Researcher: The target is a signal transduction histidine kinase from Vibrio, possibly a single domain of it: MHDPIHDLDAAEWIDETIIQQVIHDTDISIMPMLLTSYIEESQIRLQHIEKAIQLTDHAALEFELHTLGSASLALGNRHLSRCAREMERHCQKQQWNEATALYPKLVRIAHWSLIASQERLELGFEV

The starting design is a 64-residue minibinder: MREILKKLKNAKNPGKLVKLYERLKERKDSGDLDDSDIVILRYIIKIFAPNYDEIIEYIEKYLQ

A model of the two together, with the target as the first chain:
Amino acid sequence: MHDPIHDLDAAEWIDETIIQQVIHDTDISIMPMLLTSYIEESQIRLQHIEKAIQLTDHAALEFELHTLGSASLALGNRHLSRCAREMERHCQKQQWNEATALYPKLVRIAHWSLIASQERLELGFEV
Amino acid sequence: MREILKKLKNAKNPGKLVKLYERLKERKDSGDLDDSDIVILRYIIKIFAPNYDEIIEYIEKYLQ
Repeated sequence: MHDPIHDLDAAEWIDETIIQQVIHDTDISIMPMLLTSYIEESQIRLQHIEKAIQLTDHAALEFELHTLGSASLALGNRHLSRCAREMERHCQKQQWNEATALYPKLVRIAHWSLIASQERLELGFEV
Repeated sequence: MREILKKLKNAKNPGKLVKLYERLKERKDSGDLDDSDIVILRYIIKIFAPNYDEIIEYIEKYLQ
């Protein structure tokens, strides 16, 4: 099924320049575990975001969005980071309805971001 | 970061991880590390120190 949001800039679903900088700063041998850990944590964090919205737990929502925004940027998921930070900014202004209204968009962007991250993991890392 | 990665691969107890975290926070506060560095180091800690969820949760709260 075609999802128009998937047509966003392909290089920003997972930004290879960020991935290469992480490899440079660390070690190529940890990259499979690093990316795996990020993908798994992000899936769990999205569940925590949904729960925070359902429970009207505004502090938890803001905290989870902040953490998702920083983690996704650090691993090159720039579209996901941008969306999470937009939602976080609404939380910081106590605009809870505006933040919550973006959640369906966040889910769609996270879907494609984590698929791109999984595909990058499966492509592998050269020595 | 590579020196930190080496220390984490050899870490054997939670006390060393807490002290490492406090040192990372000092480096961030002084501008030696940026936010992305701290995120990557958190994942490295998670990878090489499984079952220290309390420490990871503490790091998440205090590196925001």

Where do they meet?

Modeller: The binder's third helix lies across a largely nonpolar patch formed by target Val22, Ile30, Met33, Leu34, Tyr38, Ala71, Ala74 and Leu75. Charged target residues, including Asp25, Glu41 and Arg45, border it. Every structure and outcome here is a model's prediction, plausible but unverified by experiment. Each candidate carries swaps in the binder and is compared with the reference, the best design so far.

Researcher: The first candidate is Asp37→Glu + Arg42→Gln + Tyr43→Phe. Asp37 sits near target Asp25, Arg42 pairs with target Glu41, and Tyr43 lies in the patch, hydrogen-bonded to that glutamate. Which direction does binding move?

Modeller: Sharply downward, in the prediction. No reliable pose emerges. Removing two polar links to target Glu41 together may be costly, but the swaps cannot be judged separately.

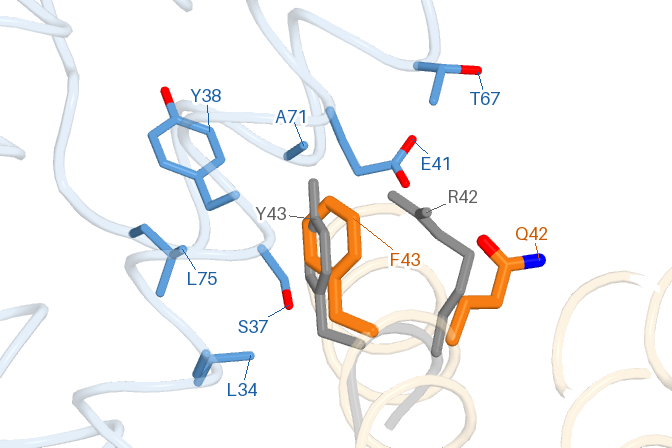
Tyr43→Phe and Arg42→Gln near target Leu34, Tyr38 and Glu41, with old side chains gray, new ones orange and target residues blue. These views use one predicted model apiece and draw its polar contacts as dashes; the discussion ignores those that don't recur across predictions.

Researcher: Judge Lys16→Val + Asp34→Thr + Tyr43→Phe. Lys16 in helix 2 and Asp34 in a loop have no steady contacts, while Tyr43 occupies the patch. Does binding drop?

Modeller: No, predicted binding climbs, and this becomes the reference. Phe43 keeps the ring's packing without the hydrogen bond, so phenylalanine alone hardly explains the previous loss. The pose shifts: Val16 meets target Thr26 and Ile30, Lys19 and Leu20 gain contacts, and Arg2 loses its hydrogen bonds to the target backbone. Valine may help helix 2 settle against nonpolar surface.

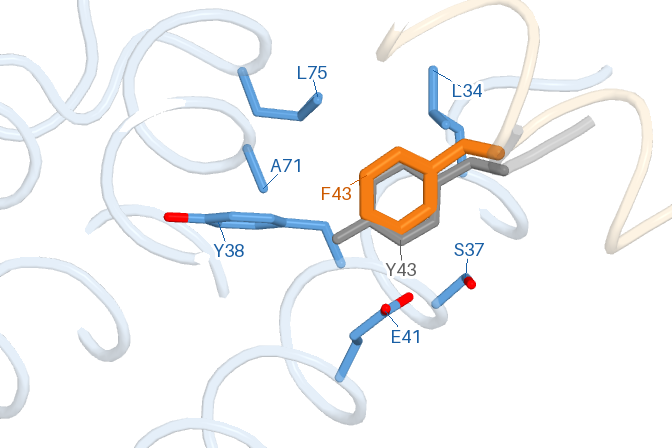
Tyr43→Phe among target Leu34, Tyr38, Glu41 and Leu75.

Researcher: Arg23 bonds to target His24 and Asp25, Val39 touches target Ser70, Ala71 and Ala74, and Ile44 touches target Ile30 and Leu34. Describe how Arg23→Gln + Val39→Tyr + Ile44→Ser binds.

Modeller: Far more weakly than the reference, the model suggests, with no dependable pose. Tyrosine may be too large beside those small residues, while serine gives up nonpolar packing and glutamine cannot form a salt bridge.

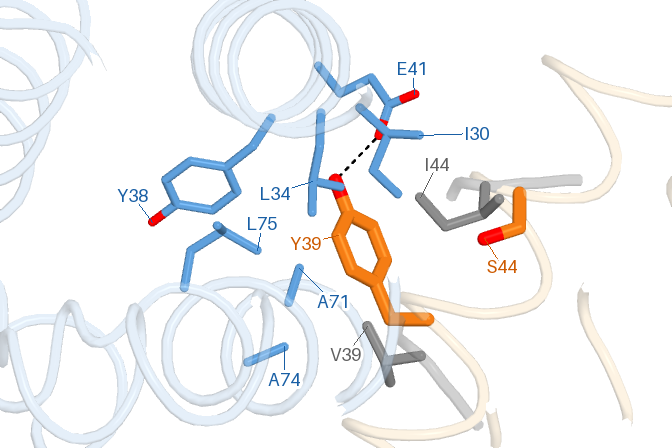
Val39→Tyr and Ile44→Ser near target Ile30, Leu34, Ala71 and Ala74.

Researcher: Summarise the consequence of Lys46→Arg + Ile47→Lys + Ile59→Val. Lys46 pairs with target Glu41, Ile47 covers target Met33, Leu34 and Ser37, and Ile59 has no steady contact.

Modeller: Greatly reduced predicted binding. Arg46 keeps the salt bridge but nears target Arg45, and Lys47 reaches only target Met33. The binder shifts, taking Val16 and Lys19 off target Thr26. A charge on the nonpolar patch is the likeliest cause.

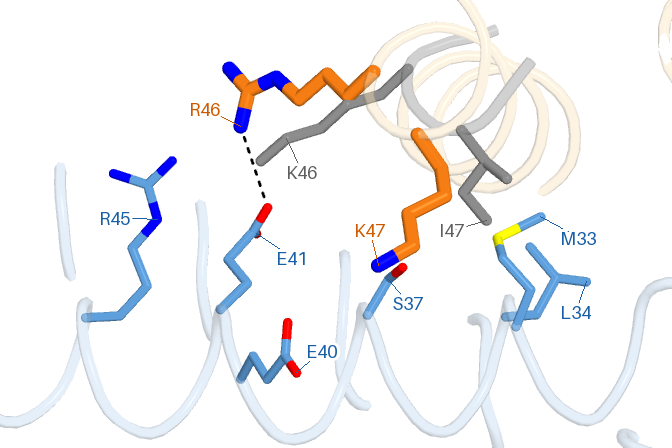
Ile47→Lys and Lys46→Arg beside target Met33, Leu34, Glu41 and Arg45.

Researcher: Ser36 touches target Ala74, Ile40 touches target Val22 and Ala74, and Ile44 covers target Ile30 and Leu34. Should Ser36→Asp + Ile40→Thr + Ile44→Val go into affinity maturation?

Modeller: No; it seems to undermine modelled binding. Asp36 and Thr40 only graze the target, Val44 retains just target Leu34, and Val39 and Phe43 lose some packing. Shrinking both isoleucines probably loosens the fit of helix 3.

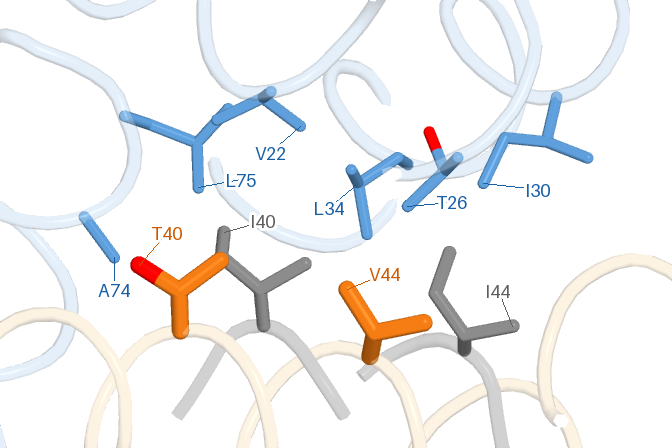
Ile40→Thr and Ile44→Val near target Val22, Ile30, Leu34 and Ala74.

Researcher: Is binding worse or better with Val16→Leu + Ser36→Thr + Phe48→Val? Val16 rests on target Thr26 and Ile30, Ser36 on target Ala74, and Phe48 on target Ile30 and Met33.

Modeller: Most likely neither, by the prediction, so the reference stays. Leu16 adds target Asp27 and Thr36 adds target Leu73, while Val48 merely brushes target Ile30. Gains and losses may cancel.

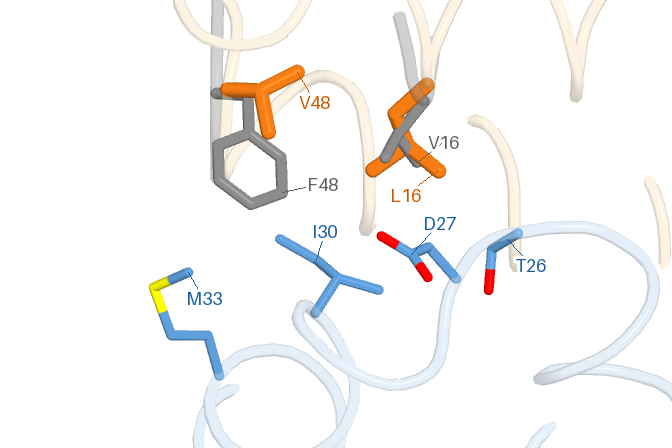
Val16→Leu and Phe48→Val near target Thr26, Asp27, Ile30 and Met33.

Researcher: Ser36→Asn + Ile40→Met + Ile44→Ser changes the helix face covering target Val22, Ile30, Leu34 and Ala74. Which way does binding move?

Modeller: Steeply downward, as computed, and the binder's placement becomes uncertain. Serine at 44 again removes a nonpolar side chain from the patch, though either accompanying swap could contribute.

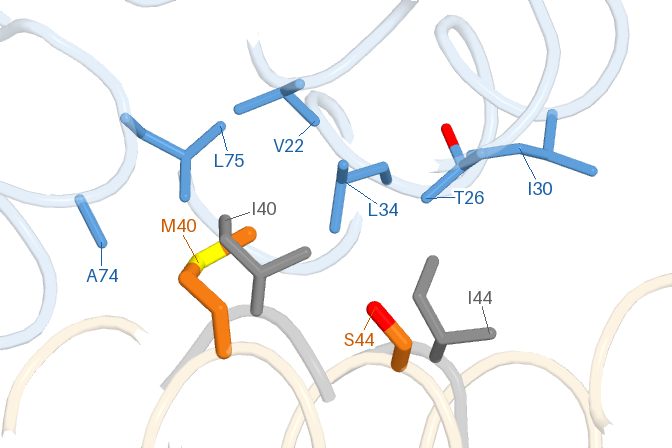
Ile40→Met and Ile44→Ser overlaid on the reference pose, near target Val22, Ile30 and Leu34.

Researcher: Lys19 bonds to the backbone of target Thr26, Arg27 pairs with target Asp25, and Phe43 fills the patch. Does binding drop with Lys19→Ala + Arg27→Tyr + Phe43→Tyr?

Modeller: Yes, it is predicted to drop heavily, leaving no trustworthy pose. The starting design accommodates Tyr43, so suspicion falls more on losing the two polar links from helix 2.

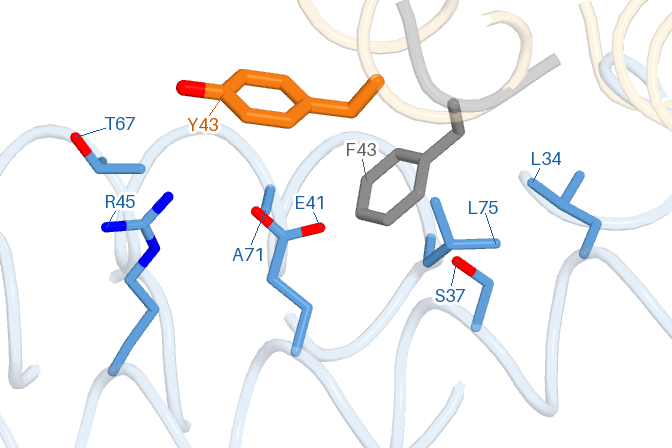
Phe43→Tyr overlaid on the reference pose, near target Leu34, Glu41 and Ala71.

Researcher: How does Val18→Ile + Arg23→Lys + Asp35→Glu compare? Arg23 engages target His24 and Asp25, and the other two lack steady contacts.

Modeller: It is expected to bind more tightly than the reference, and replaces it. Glu35 hydrogen-bonds to target His66 and Ser70 and forms a salt bridge with target Arg85. Lys23 keeps the hydrogen bonds to target His24 but not the salt bridge, and Ile18 stays off the interface. Glutamate's extra reach is a plausible cause, though it is not isolated.

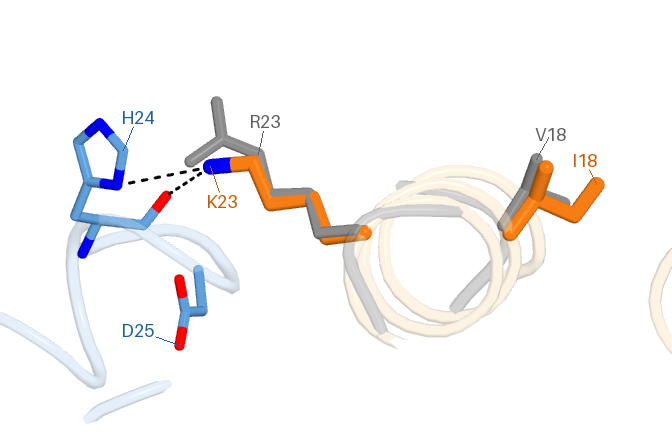
Arg23→Lys and Val18→Ile, with target His24 and Asp25.

Researcher: Summarise Lys19→Arg + Phe43→Met + Ile47→Val. Lys19 holds target Thr26, Phe43 spans the patch, and Ile47 covers target Met33, Leu34 and Ser37.

Modeller: Much reduced binding, in the model. Arg19 trades its backbone bond for a salt bridge with target Asp27. Met43 loses target Ser37, Tyr38 and Glu41, and Val47 keeps only target Met33. The new charge pair apparently cannot offset the thinner packing.

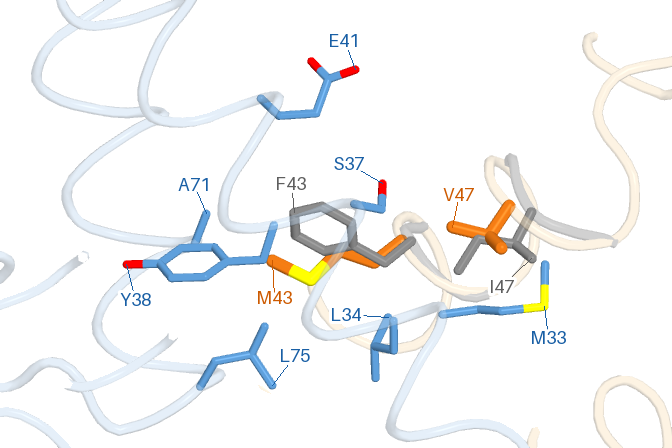
Phe43→Met and Ile47→Val near target Met33, Leu34, Ser37 and Tyr38.

Researcher: Should Ile44→Leu + Tyr52→Pro + Ile59→Val go forward? Ile44 touches target Ile30 and Leu34, while the others, in helix 4, make no lasting contact.

Modeller: Yes; it seems to boost predicted binding and becomes the reference. Leu44 now lies against target Thr26, and Glu35 touches target Ser70 without the hydrogen bond. Pro52 and Val59 remain off the interface. Leucine's shape may fit better, but the contacts offer no clear explanation.

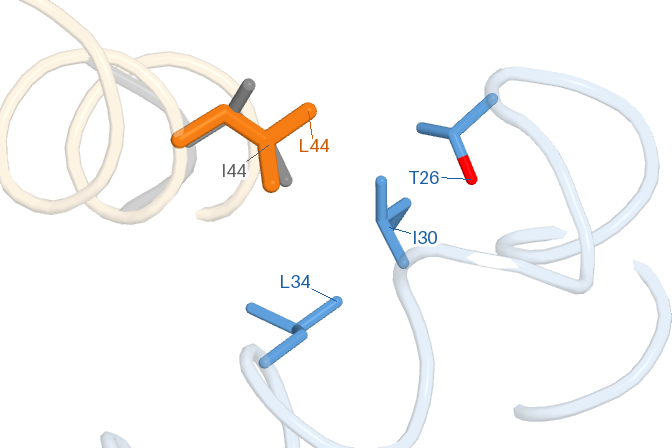
Ile44→Leu beside target Thr26, Ile30 and Leu34.

Researcher: Arg2→Asn + Lys25→Val + Leu63→Phe alters helices 1, 2 and 4 at positions now without steady target contacts. Does binding get worse or better?

Modeller: Better, most likely, according to the model, and this is the new reference. None of the new residues holds the target either, so direct contacts do not explain the gain.

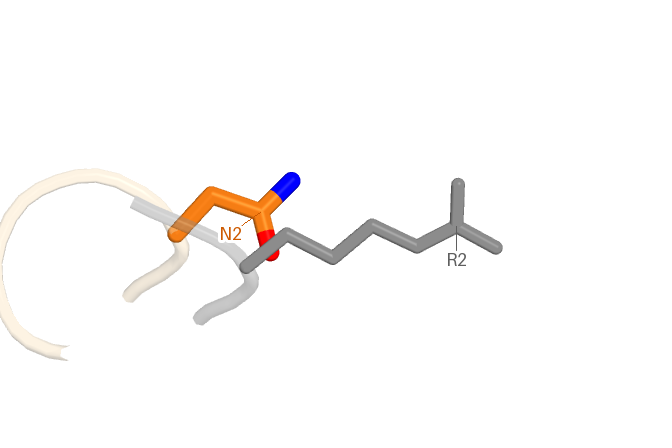
Arg2→Asn, with no target residue close enough to draw.

Researcher: Asn10 and Ala11 lie off the interface, while Phe43 sits among target Leu34, Tyr38, Glu41 and Leu75. Where does Asn10→Gln + Ala11→Ser + Phe43→Arg take binding?

Modeller: Far downward, in the prediction, with no convincing pose. Although target Glu41 is nearby, burying arginine's charge among mostly nonpolar neighbours is probably expensive.

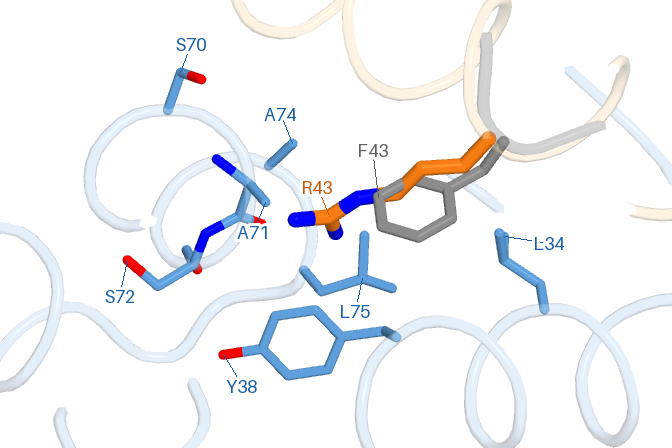
Phe43→Arg overlaid on the reference pose, near target Leu34, Tyr38, Ala71 and Leu75.

Researcher: Judge Leu20→Phe + Asp37→Ala + Leu44→Asn. Both leucines touch target Thr26, Leu20 also touches target Asp25, and Asp37 puts a like charge near that aspartate. Does binding drop?

Modeller: Yes, computed binding falls steeply, and no pose is secure. Any relief of repulsion seems outweighed, perhaps by polar asparagine at 44 or the larger ring at 20.

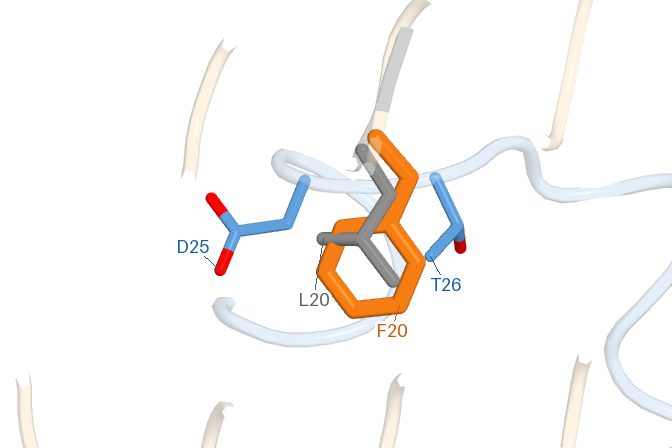
Leu20→Phe overlaid on the reference pose, beside target Asp25 and Thr26.

Researcher: Describe binding with Ser36→Ala + Leu44→Arg + Phe48→Tyr. Ser36 meets target Ala74, Leu44 meets target Thr26, and Phe48 meets target Ile30 and Met33.

Modeller: It is predicted to be far weaker than with the reference, and the binder cannot be placed reliably. That fits position 44 needing a nonpolar side chain, although the added hydroxyl at 48 might also hurt.

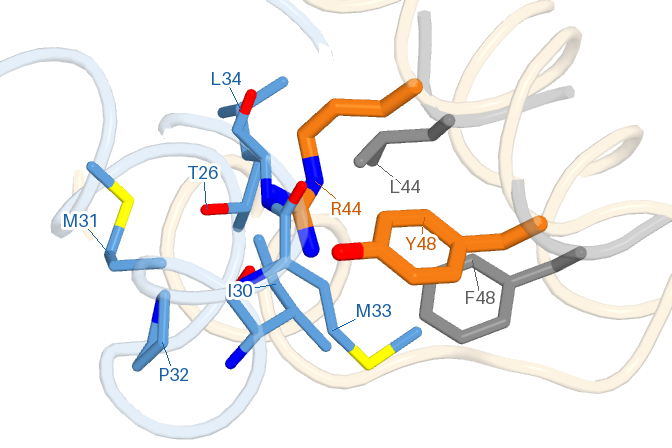
Phe48→Tyr and Leu44→Arg overlaid on the reference pose, near target Thr26, Ile30 and Met33.

Researcher: Leu20 rests on target Asp25 and Thr26, Glu35 engages target His66, Ser70 and Arg85, and Phe43 fills the patch. What is the consequence of Leu20→His + Glu35→Asn + Phe43→Leu?

Modeller: Strongly reduced modelled binding. His20 keeps only target Thr26, Asn35 just skims target Ser70, and Leu43 reaches only target Leu34. Asparagine lacks glutamate's charge and length, and leucine seems too small to replace the ring.

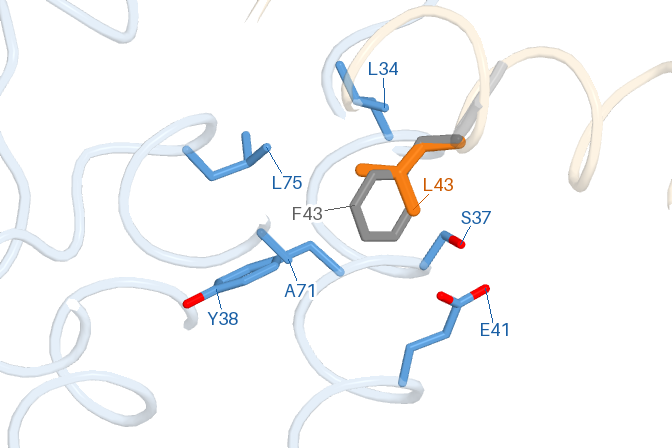
Phe43→Leu among target Leu34, Tyr38, Ala71 and Leu75.

Researcher: Should Ala11→Ser + Lys46→Arg + Pro50→Lys enter affinity maturation? Lys46 pairs with target Glu41 near target Arg45, and the other two are loop residues without steady contacts.

Modeller: Optional; predicted binding seems unaffected, and the reference stands. Arg46 has the same attraction and repulsion as lysine, and neither loop swap gains a contact. This suggests that Ile47→Lys, more than Lys46→Arg, accounts for their joint loss.

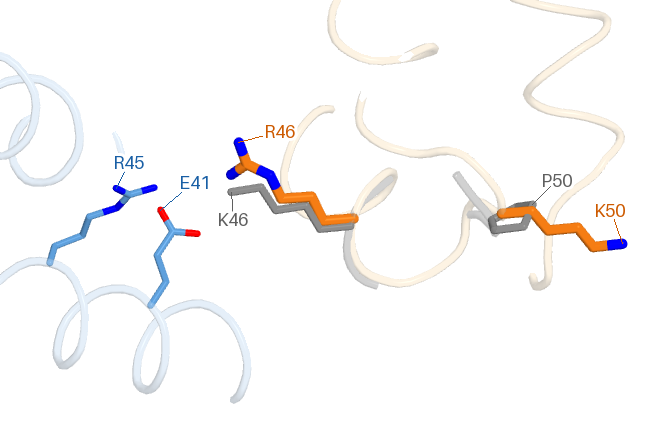
Lys46→Arg and Pro50→Lys, with target Glu41 and Arg45.

Researcher: Is binding worse or better with Lys23→His + Phe43→Thr + Ile47→Ser? Lys23 now bonds to both target His24 and Asp25, Phe43 spans the patch, and Ile47 touches target Met33 and Ser37.

Modeller: Much worse, most likely, with the model finding no settled pose. Two small polar residues probably leave the patch uncovered, and mostly neutral histidine is a poor salt-bridge partner.

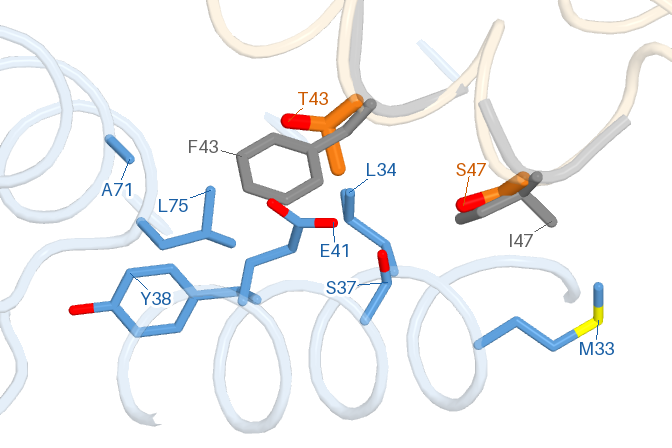
Phe43→Thr and Ile47→Ser overlaid on the reference pose, near target Met33, Leu34 and Tyr38.

Researcher: Lys19 bonds to the backbone of target Thr26, Leu20 touches target Asp25 and Thr26, and Ser36 touches target Ala74. Which direction does binding move with Lys19→Arg + Leu20→Ala + Ser36→Asn?

Modeller: Sharply downward, as predicted. Asn36 keeps its contact, but Arg19 hardly reaches the target and Ala20 loses hold. Val16 and Leu44 also leave target Thr26, suggesting that this cluster of contacts depends on support from helix 2.

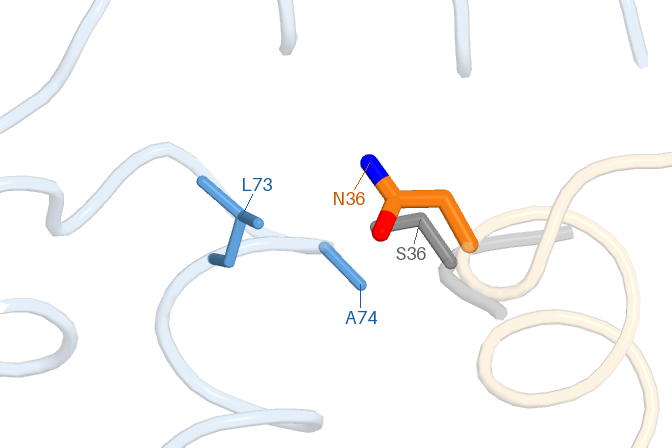
Ser36→Asn beside target Leu73 and Ala74.

Researcher: Which design is best overall?

Modeller: The one carrying Lys16→Val + Asp34→Thr + Tyr43→Phe, then Val18→Ile + Arg23→Lys + Asp35→Glu, then Ile44→Leu + Tyr52→Pro + Ile59→Val, and finally Arg2→Asn + Lys25→Val + Leu63→Phe. It is predicted to bind far better than the start, with a confidently modelled interface.

Its sequence is: MNEILKKLKNAKNPGVLIKLYEKLVERKDSGDLTESDIVILRFLIKIFAPNPDEIIEYVEKYFQ

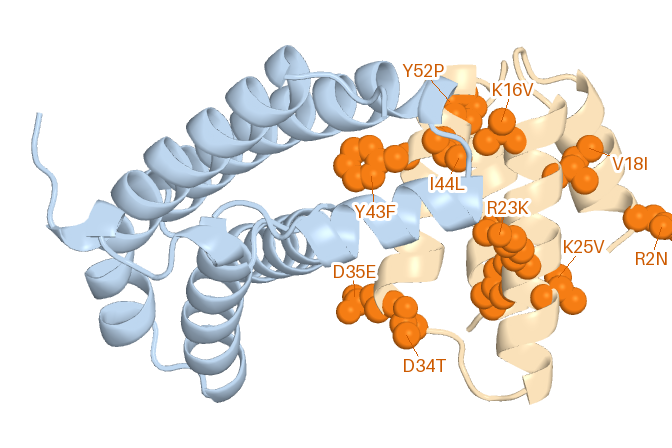
The final complex, with the target pale blue, the binder pale orange and side chains that differ from the start as orange spheres.

Researcher: What does this target want from a binder?

Modeller: The predictions favor a nonpolar face on helix 3, with Phe43 at its centre and Val39, Ile40, Leu44, Ile47 and Phe48 around it. On helix 2, they favor aliphatic side chains at 16 and 20 against target Thr26, with Lys19, Lys23 and Arg27 supplying backbone hydrogen bonds or salt bridges along target His24 to Thr26. At the edges, glutamate at 35 reaches target His66 and Arg85, and either lysine or arginine at 46 pairs with target Glu41.

They disfavor losing the ring at 43, placing polar or charged residues at 40, 44 or 47, adding bulk at 39, and stripping contacts from helix 2. Because the swaps come in groups, each single-position preference remains an inference.